# Mutations in a minibinder against a Bacteroidota GAF domain-containing protein

The binder covered a surface formed by the target's N-terminus, the start of its last helix and the neighbouring loops, where hydrophobic side chains lay among charged ones. The target was a GAF domain-containing protein from Bacteroidota, and the binder was a helical miniprotein of 90 residues.

Target sequence: MTFQELKPKVQDILHHTDILREDKLLQVCHLLRDNIDYYDWVGFYFANHEEKTLHLGPYAGEPTDHTVIPFGKGICGQVAISNENFVVPDVKAQDNYIACSFTVKSEIVVPLFVDGKNIGQIDIDSNVIDPFTELDERFLEFVNEEIAKLF

Starting binder: SELAARAESLLREAYFVVRDNAENLTPEEDARFRKLLLAIVMEGDTEAIPKLEEHIKVVKESATTPEQIAFMQRMTEIFEELEKVLEAMQ

Predicted structure:
């Protein structure tokens, strides 16, 4: 399924009035994982700026032990501080990487902004080296912009 | 939907080929490739398709090194396959 085909499906999930926000995000995680072959794990983390920690939200894929991530730690923790997309073509080349699974080879993290504030992020793990491009960044930015409307 | 997925796969391959050969392009040529590919993939801009073809031809005409010639031959082949897929979708 293409990014163009996925965009309206993301919107349909998020516009459903009888579904809780957490369940909408879970359905988005499944939609992306099930339809993009190099998206092997799709999840959200939410920032607690008082504690300076990221907390695991809805996700699709293998369970992870990284349910709370300090700001600055790992790829996700760095994005919580930088407020910028982070595309990691090969996780073995990263000194500040928190391994989620032995099969994960690459990662992309895109911050989620609401009213200019970084409230969290979408995190994608892939079992393929260097699969992510600007196309993925623009698509995940679209997904986050639609999700932001729920907050 | 299989033809649309194949078209997107070809455009993604073109994106990787451009990225991996950025040293064989001027900054302006590189930026135009990326802009056209993004317009097609993310916005569904069908008017960008003939512009991409024209840009491939222009850059190919200026290719002088073996690396440039091989790179632009690969871009030509990807675009020819893309045209076949798009025609089959009609």
């Amino acid at each position: 399924m293409t990014f163009q085909e996925l965009k309206p499906k993301v919107q349909d999930i998020l516009h459903h009035t009888d579904i809780l926000r957490e369940d909408k995000l879970l359905q988005v995680c499944h939609l992306l994982r099930d339809n993009i072959d190099y998206y092997d794990w799709v999840g959200f983390y939410f920032a607690n700026h008082e504690e300076k920690t990221l907390h695991l939200g809805p996700y699709a894929g293998e369970p992870t032990d990284h349910t709370v991530i300090p700001f600055g730690k790992g790829i996700c923790g760095q994005v919580a501080i930088s407020n910028e997309n982070f595309v990691v073509p090969d996780v073995k080349a990263q000194d500040n990487y928190i391994a989620c699974s032995f099969t994960v080879k690459s990662e992309i993290v895109v911050p989620l902004f609401v009213d200019g504030k970084n409230i969290g992020q979408i995190d994608i793990d892939s079992n393929v080296i260097d699969p992510f491009t600007e196309l993925d960044e623009r698509f995940l930015e679209f997904v986050n912009e639609e999700i932001a409307k729920l907050f | 939907s299989e033809l649309a997925a194949r078209a997107e796969s070809l455009l993604r391959e073109a994106y990787f080929v451009v990225r991996d050969n950025a040293e064989n392009l001027t900054p302006e040529e590189d930026a135009r490739f990326r802009k056209l590919l993004l317009a097609i993939v993310m916005e569904g801009d069908t008017e960008a398709i003939p512009k991409l073809e024209e840009h491939i031809k222009v850059v190919k005409e200026s290719a002088t090194t073996p690396e440039q010639i091989a790179f632009m031959q690969r871009m030509t082949e990807i675009f020819e396959e893309l045209e076949k897929v798009l025609e089959a979708m009609q």

All structures and changes in binding described here were computed, and none was measured. Each step mutated the parent, meaning the best design so far.

## Step 1: E8S

Binder Glu8, in helix 1, lay against target Thr2 and Phe3 and hydrogen-bonded to the Phe3 backbone. Compared with the parent, E8S produced far looser predicted binding and was dropped. The variant could not be placed reliably, possibly because serine was too short to reach that backbone.

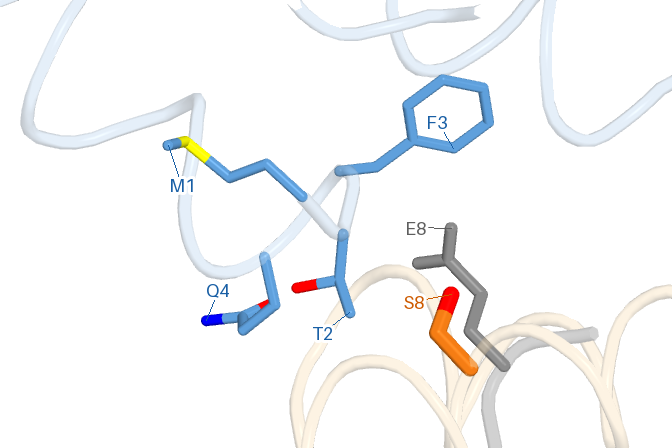
E8S beside target Thr2 and Phe3, with the old side chain gray, the new one orange and target residues blue. Only one of the repeated predictions is pictured each time, with dashes for its possible hydrogen bonds; the text follows the consensus of the predictions, so the two can differ.

## Step 2: Y15Q and L38E

Binder Tyr15 in helix 1 covered target Thr133, Glu134 and Leu135 and hydrogen-bonded to Glu134. Binder Leu38 in helix 2 also touched Glu134 and Leu135. Due to Y15Q and L38E, the modelled interaction was severely undermined, and the parent stayed. No dependable complex emerged. Lost hydrophobic cover or a new acid near Glu134 could have been responsible.

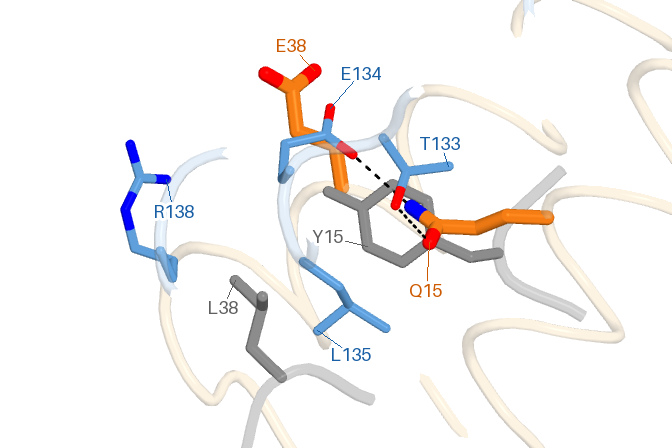
Y15Q and L38E with target Thr133, Glu134, Leu135 and Arg138.

## Step 3: A5L and R19D

In binder helix 1, Ala5 grazed target Thr2, and Arg19 formed a salt bridge with target Asp130. For A5L with R19D, binding was expected to hold, and neither was kept. Leu5 reached target Met1, while Asp19 had no lasting partner. A gain may have offset a loss, but the two effects were not separated.

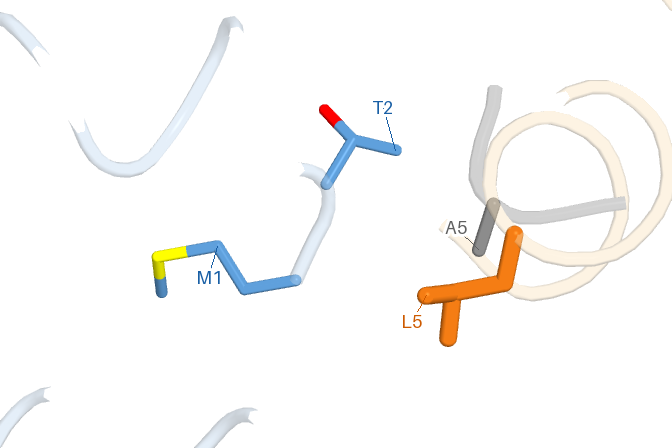
A5L near target Met1 and Thr2.

## Step 4: A4E and R19K

Binder Ala4, in helix 1, brushed target Thr2 and Glu5, while Arg19 paired with target Asp130. Relative to the parent, A4E with R19K gave much looser predicted binding, and both were discarded. The binder's placement became uncertain, leaving no contacts to explain the result.

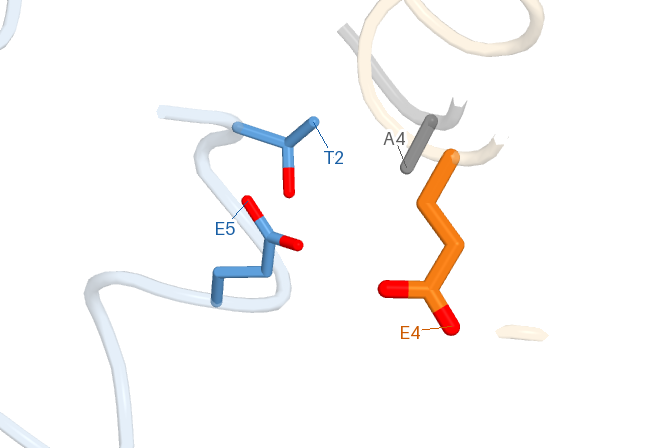
A4E near target Thr2 and Glu5.

## Step 5: R19H

This step changed only binder Arg19, the partner of target Asp130. R19H greatly weakened the computed interaction and was not retained. No reliable arrangement was found. Histidine, shorter and mostly uncharged, was probably a poor substitute in the salt bridge.

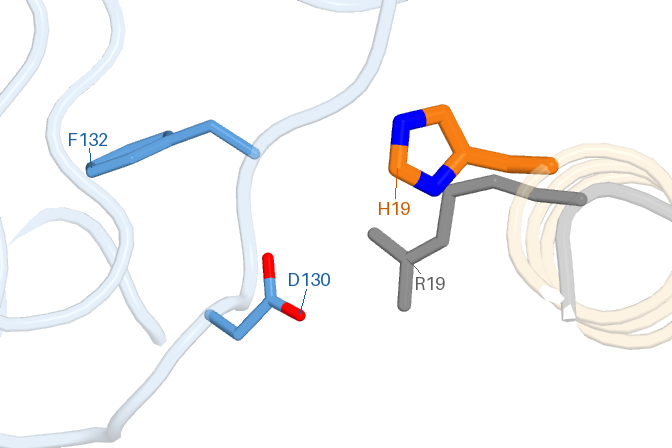
R19H with target Asp130 and Phe132.

## Step 6: M42V

Binder Met42, in helix 2, rested on target Phe3, Arg138 and Phe139, and its backbone hydrogen-bonded to target Lys7. For M42V, binding was expected to rise sharply, and the variant became the parent. Val42 sat against target Leu135 and Arg138, and its backbone bonded to Gln4 as well as Lys7. A shorter, less flexible hydrophobic side chain may have let the helix end settle more easily.

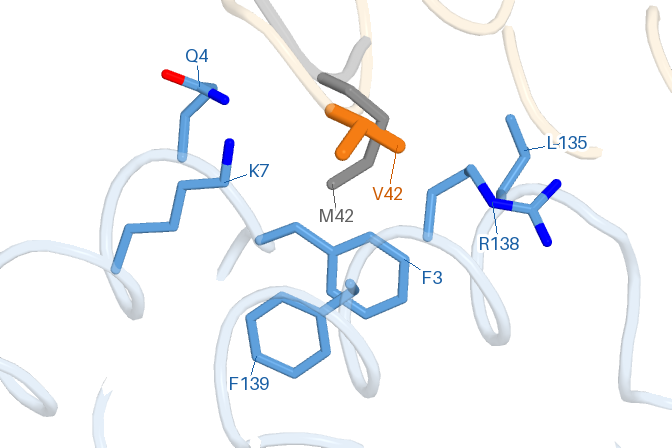
M42V among target Phe3, Gln4, Lys7, Leu135, Arg138 and Phe139.

## Step 7: S9K and F16K

In binder helix 1, Ser9 had no regular target contact, and Phe16 leaned on target Pro131 and Thr133. Compared with the parent, S9K with F16K produced tighter predicted binding, and both were carried forward. Lys16 preserved that packing and hydrogen-bonded to the target's Asp130 backbone, while binder Val41 gained contact with target Phe3. Lys9 found no partner, although either lysine could have helped by complementing the acidic target.

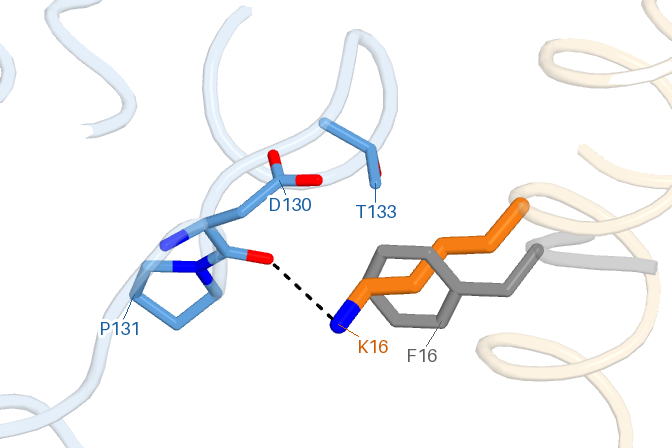
F16K with target Asp130, Pro131 and Thr133.

## Step 8: R12Y

Binder Arg12, in helix 1, lay across target Tyr38 and Leu135. Due to R12Y, the predicted interaction was badly undermined, so arginine stayed. Tyr12 nevertheless kept those contacts and added hydrogen bonds to target Asp136 and the backbones of Pro131 and Thr133. These richer contacts did not explain the loss.

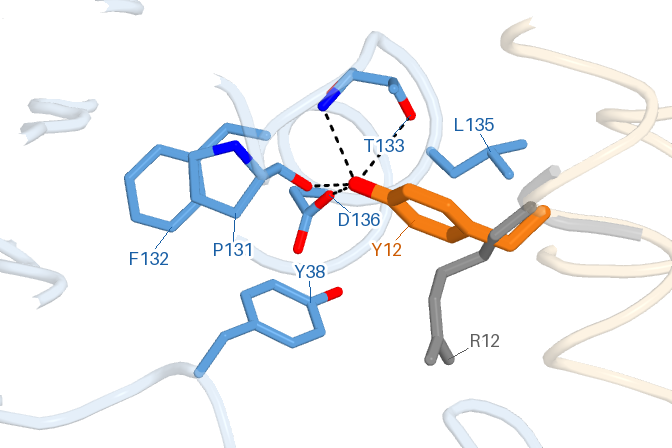
R12Y among target Tyr38, Pro131, Thr133, Leu135 and Asp136.

## Step 9: R19H and L38A

Binder Arg19 paired with target Asp130, and binder Leu38 now covered target Leu135 and Arg138. For R19H with L38A, binding was expected to fall steeply, and the pair was dropped. The salt bridge vanished, and Ala38 scarcely reached Leu135. Both losses plausibly mattered, despite new polar bonds from binder Arg12 to target Tyr38, Pro131 and Asp136.

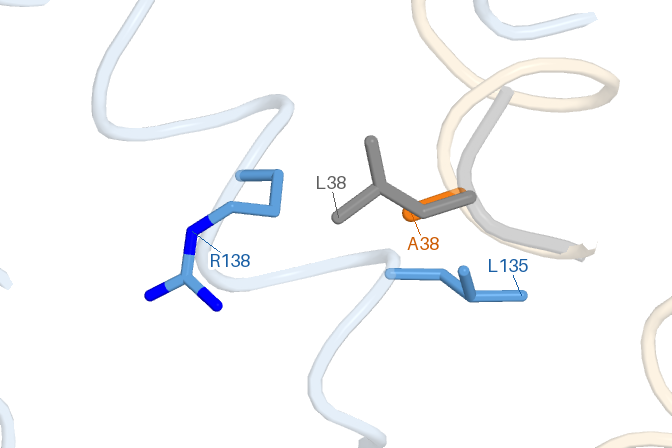
L38A with target Leu135 and Arg138.

## Step 10: G44Q

Binder Gly44, in the loop after helix 2, only skimmed target Gln4. Against the parent, G44Q gave far looser computed binding and was rejected. No trustworthy bound structure resulted. The turn may have needed glycine's small size or backbone freedom.

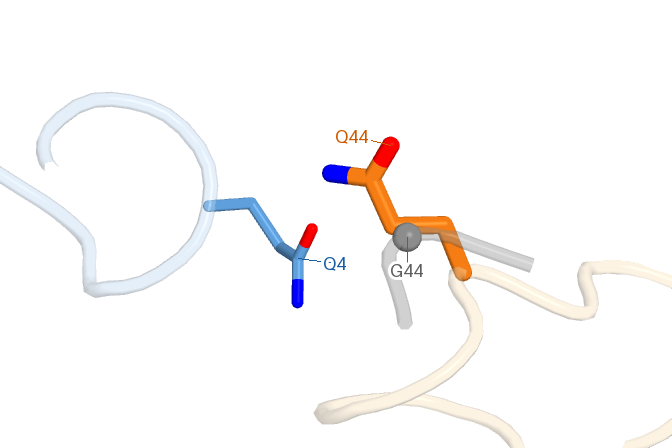
G44Q near target Gln4.

## Step 11: R12F

Binder Arg12 contacted target Tyr38 and Leu135. R12F left the modelled interaction essentially undisturbed and was not adopted. Phe12 retained both contacts and reached target Phe3, which binder Val41 stopped touching. This suggested that packing could suffice here without a charge, and that tyrosine's difficulty had involved its hydroxyl.

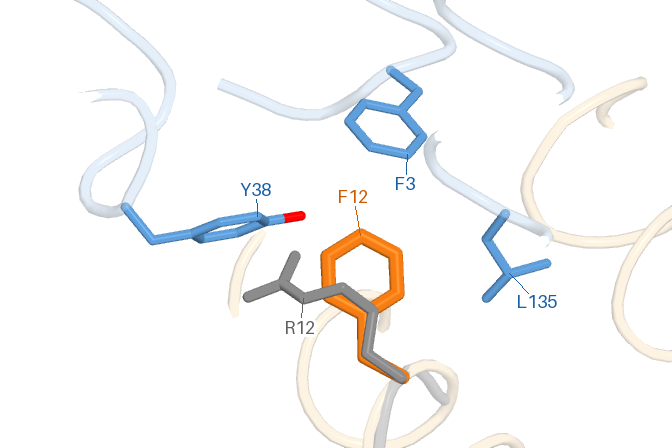
R12F with target Phe3, Tyr38 and Leu135.

## Step 12: F79H

Binder Phe79, in helix 4, made no persistent contact with the target. For F79H, binding was expected to stay level, and the parent was unchanged. His79 was also outside the interface, which probably explained the tolerance.

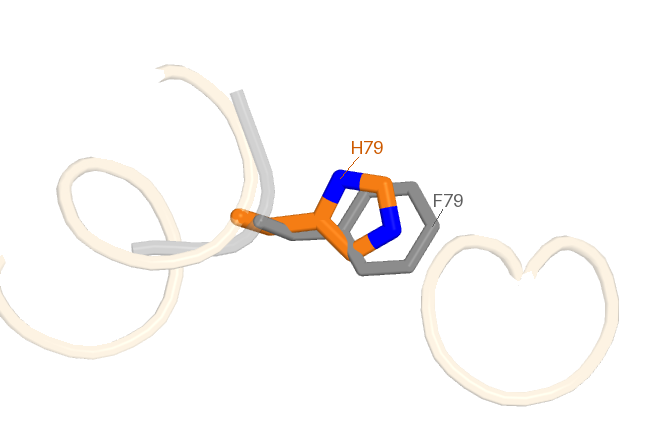
F79H, with no target residue near enough to draw.

## Step 13: R19A and V42I

Binder Arg19 bridged to target Asp130. Binder Val42 touched target Leu135 and Arg138, with backbone bonds to Gln4 and Lys7. Compared with the parent, R19A with V42I produced looser predicted binding and was set aside. Ile42 added contacts with target Phe3 and Phe139, while Ala19 lost the bridge. Binder Lys16 paired with Asp130 instead, but binder Asp20 also came near that acid, so the altered charge pattern may have outweighed the extra packing.

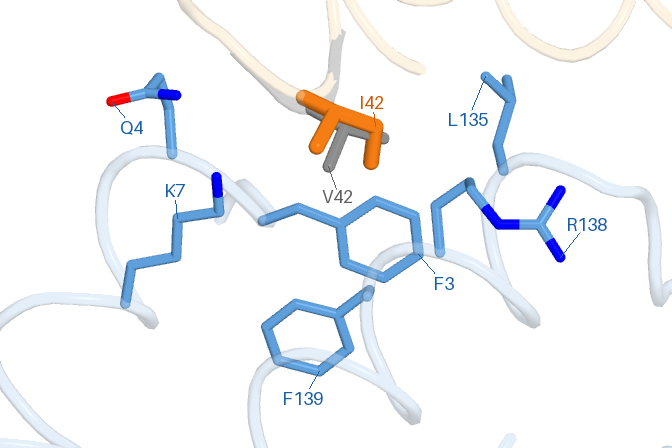
V42I among target Phe3, Leu135, Arg138 and Phe139.

## Step 14: V42L and Q68K

Binder Val42 sat on target Leu135 and Arg138, whereas Gln68 in binder helix 4 had no stable target contact. With V42L and Q68K, the computed interaction was about unchanged, and neither was kept. Leu42 touched target Phe3, Arg138 and Phe139 but lost the backbone bond to Gln4, and Lys68 stayed uninvolved. Binder Leu38 and Val41 lost target Arg138 and Phe3 respectively, suggesting a roughly even trade.

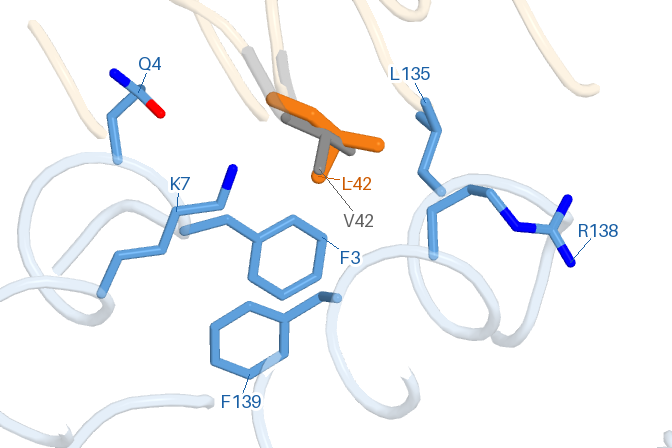
V42L among target Phe3, Gln4, Arg138 and Phe139.

## Step 15: R19K

Binder Arg19, paired with target Asp130, was exchanged for another positive residue. For R19K, binding was expected to fall a long way, and arginine remained. Lys19 still formed the salt bridge, joined by binder Lys16, but binder Asp20 drew close to Asp130. Positive charge alone seemed insufficient, and arginine's longer, forked side chain may have given better spacing.

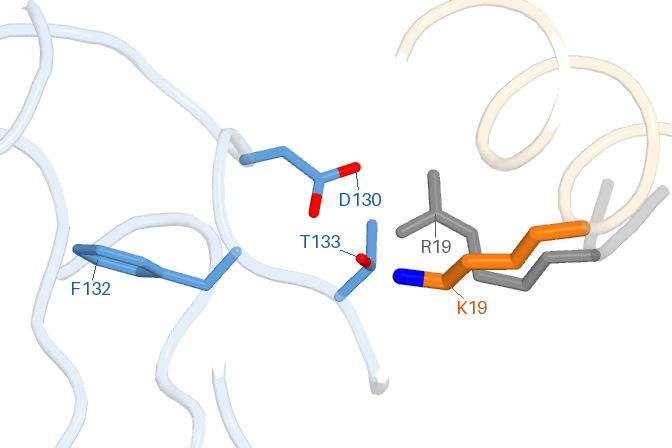
R19K with target Asp130, Phe132 and Thr133.

## Step 16: R19K and V42L

In the parent, Arg19 engaged target Asp130, and Val42 met target Leu135 and Arg138. By comparison, R19K with V42L gave looser predicted binding and was not carried forward. Lys19 kept the bridge, again with binder Lys16 and Asp20 near Asp130, and Leu42 lay on target Phe3, Arg138 and Phe139. Binder Lys16 and Val41 lost target Thr133 and Phe3 respectively. The preceding steps pointed to R19K as the likelier cause.

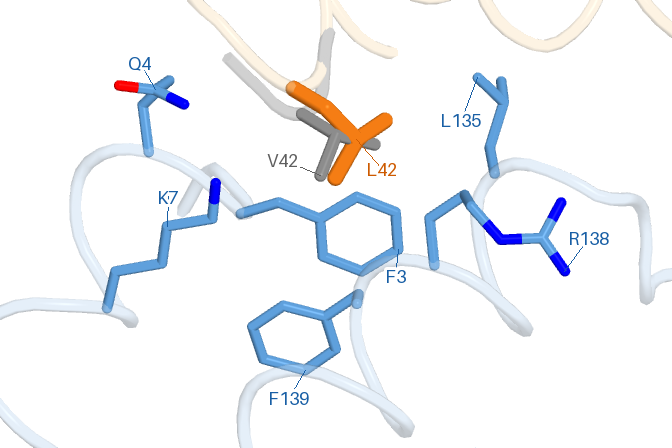
V42L with target Phe3, Lys7, Arg138 and Phe139.

## Step 17: Y15I

Binder Tyr15 spanned target Thr133, Glu134 and Leu135 and hydrogen-bonded to Glu134. Due to Y15I, the predicted interaction was strongly undermined, and tyrosine stayed. Ile15 reached only Thr133, and binder Leu38, Val41 and Val42 each lost some packing. New contacts from binder Glu8 and Arg12 apparently could not compensate for the missing ring and hydroxyl.

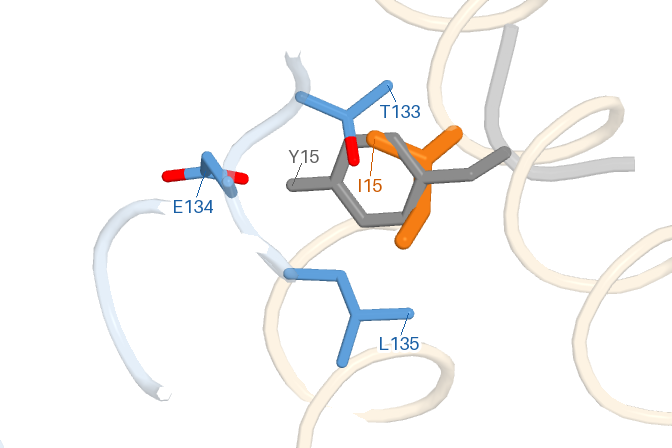
Y15I with target Thr133, Glu134 and Leu135.

## Step 18: E8Q and R34K

Binder Glu8 touched target Thr2 and bonded to the Phe3 backbone, while Arg34 in binder helix 2 formed a salt bridge with target Glu134. For E8Q with R34K, binding was expected to rise, and both were kept. Gln8 preserved glutamate's contacts and also nestled against Phe3, whereas Lys34 lost the bridge. Binder Glu43 gained a salt bridge with target Lys7, and binder Arg12 hydrogen-bonded to target Tyr38 and the Pro131 backbone. Removing a negative charge without losing reach may have suited the acidic target, but neither mutation was tested alone.

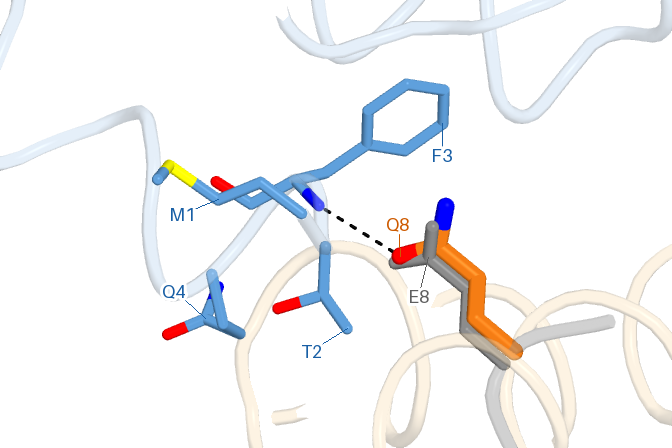
E8Q with target Met1, Thr2, Phe3 and Gln4.

## The design with E8Q, S9K, F16K, R34K and M42V

The best design overall combined the mutations from steps 6, 7 and 18. It was predicted to bind far better than the start, and its interface was modelled with confidence.

Final binder: SELAARAQKLLREAYKVVRDNAENLTPEEDARFKKLLLAIVVEGDTEAIPKLEEHIKVVKESATTPEQIAFMQRMTEIFEELEKVLEAMQ

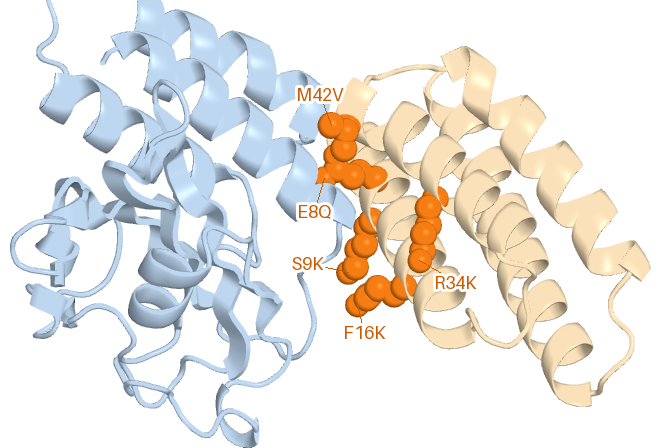
The final complex, with the target pale blue, the binder pale orange and side chains that differ from the start as orange spheres.

## What the predictions favored

On binder helix 1, the predictions favored a long polar residue at position 8 to reach the target's Phe3 backbone, and arginine or phenylalanine at 12 over target Tyr38 and Leu135. They also favored tyrosine at 15 across target Thr133 to Leu135, and arginine at 19 facing target Asp130. Lysine at 16 fitted beside that same loop, though its benefit was seen only together with S9K.

On binder helix 2, they favored hydrophobic Leu38, Val41 and Val42 over the patch formed by target Phe3, Leu135 and Arg138, with binder Glu43 beside target Lys7. Valine at 42 did far better than methionine, and leucine was comparable to valine when paired with Q68K. The salt bridge from binder position 34 appeared dispensable, at least alongside E8Q.

The binder substitutions to avoid were serine at 8, tyrosine at 12, isoleucine at 15, lysine or histidine at 19, and glutamine at 44. Making position 38 small or acidic also looked unfavorable, although this was tried only in pairs. Neither extra contacts nor a conserved charge guaranteed that predicted binding would hold.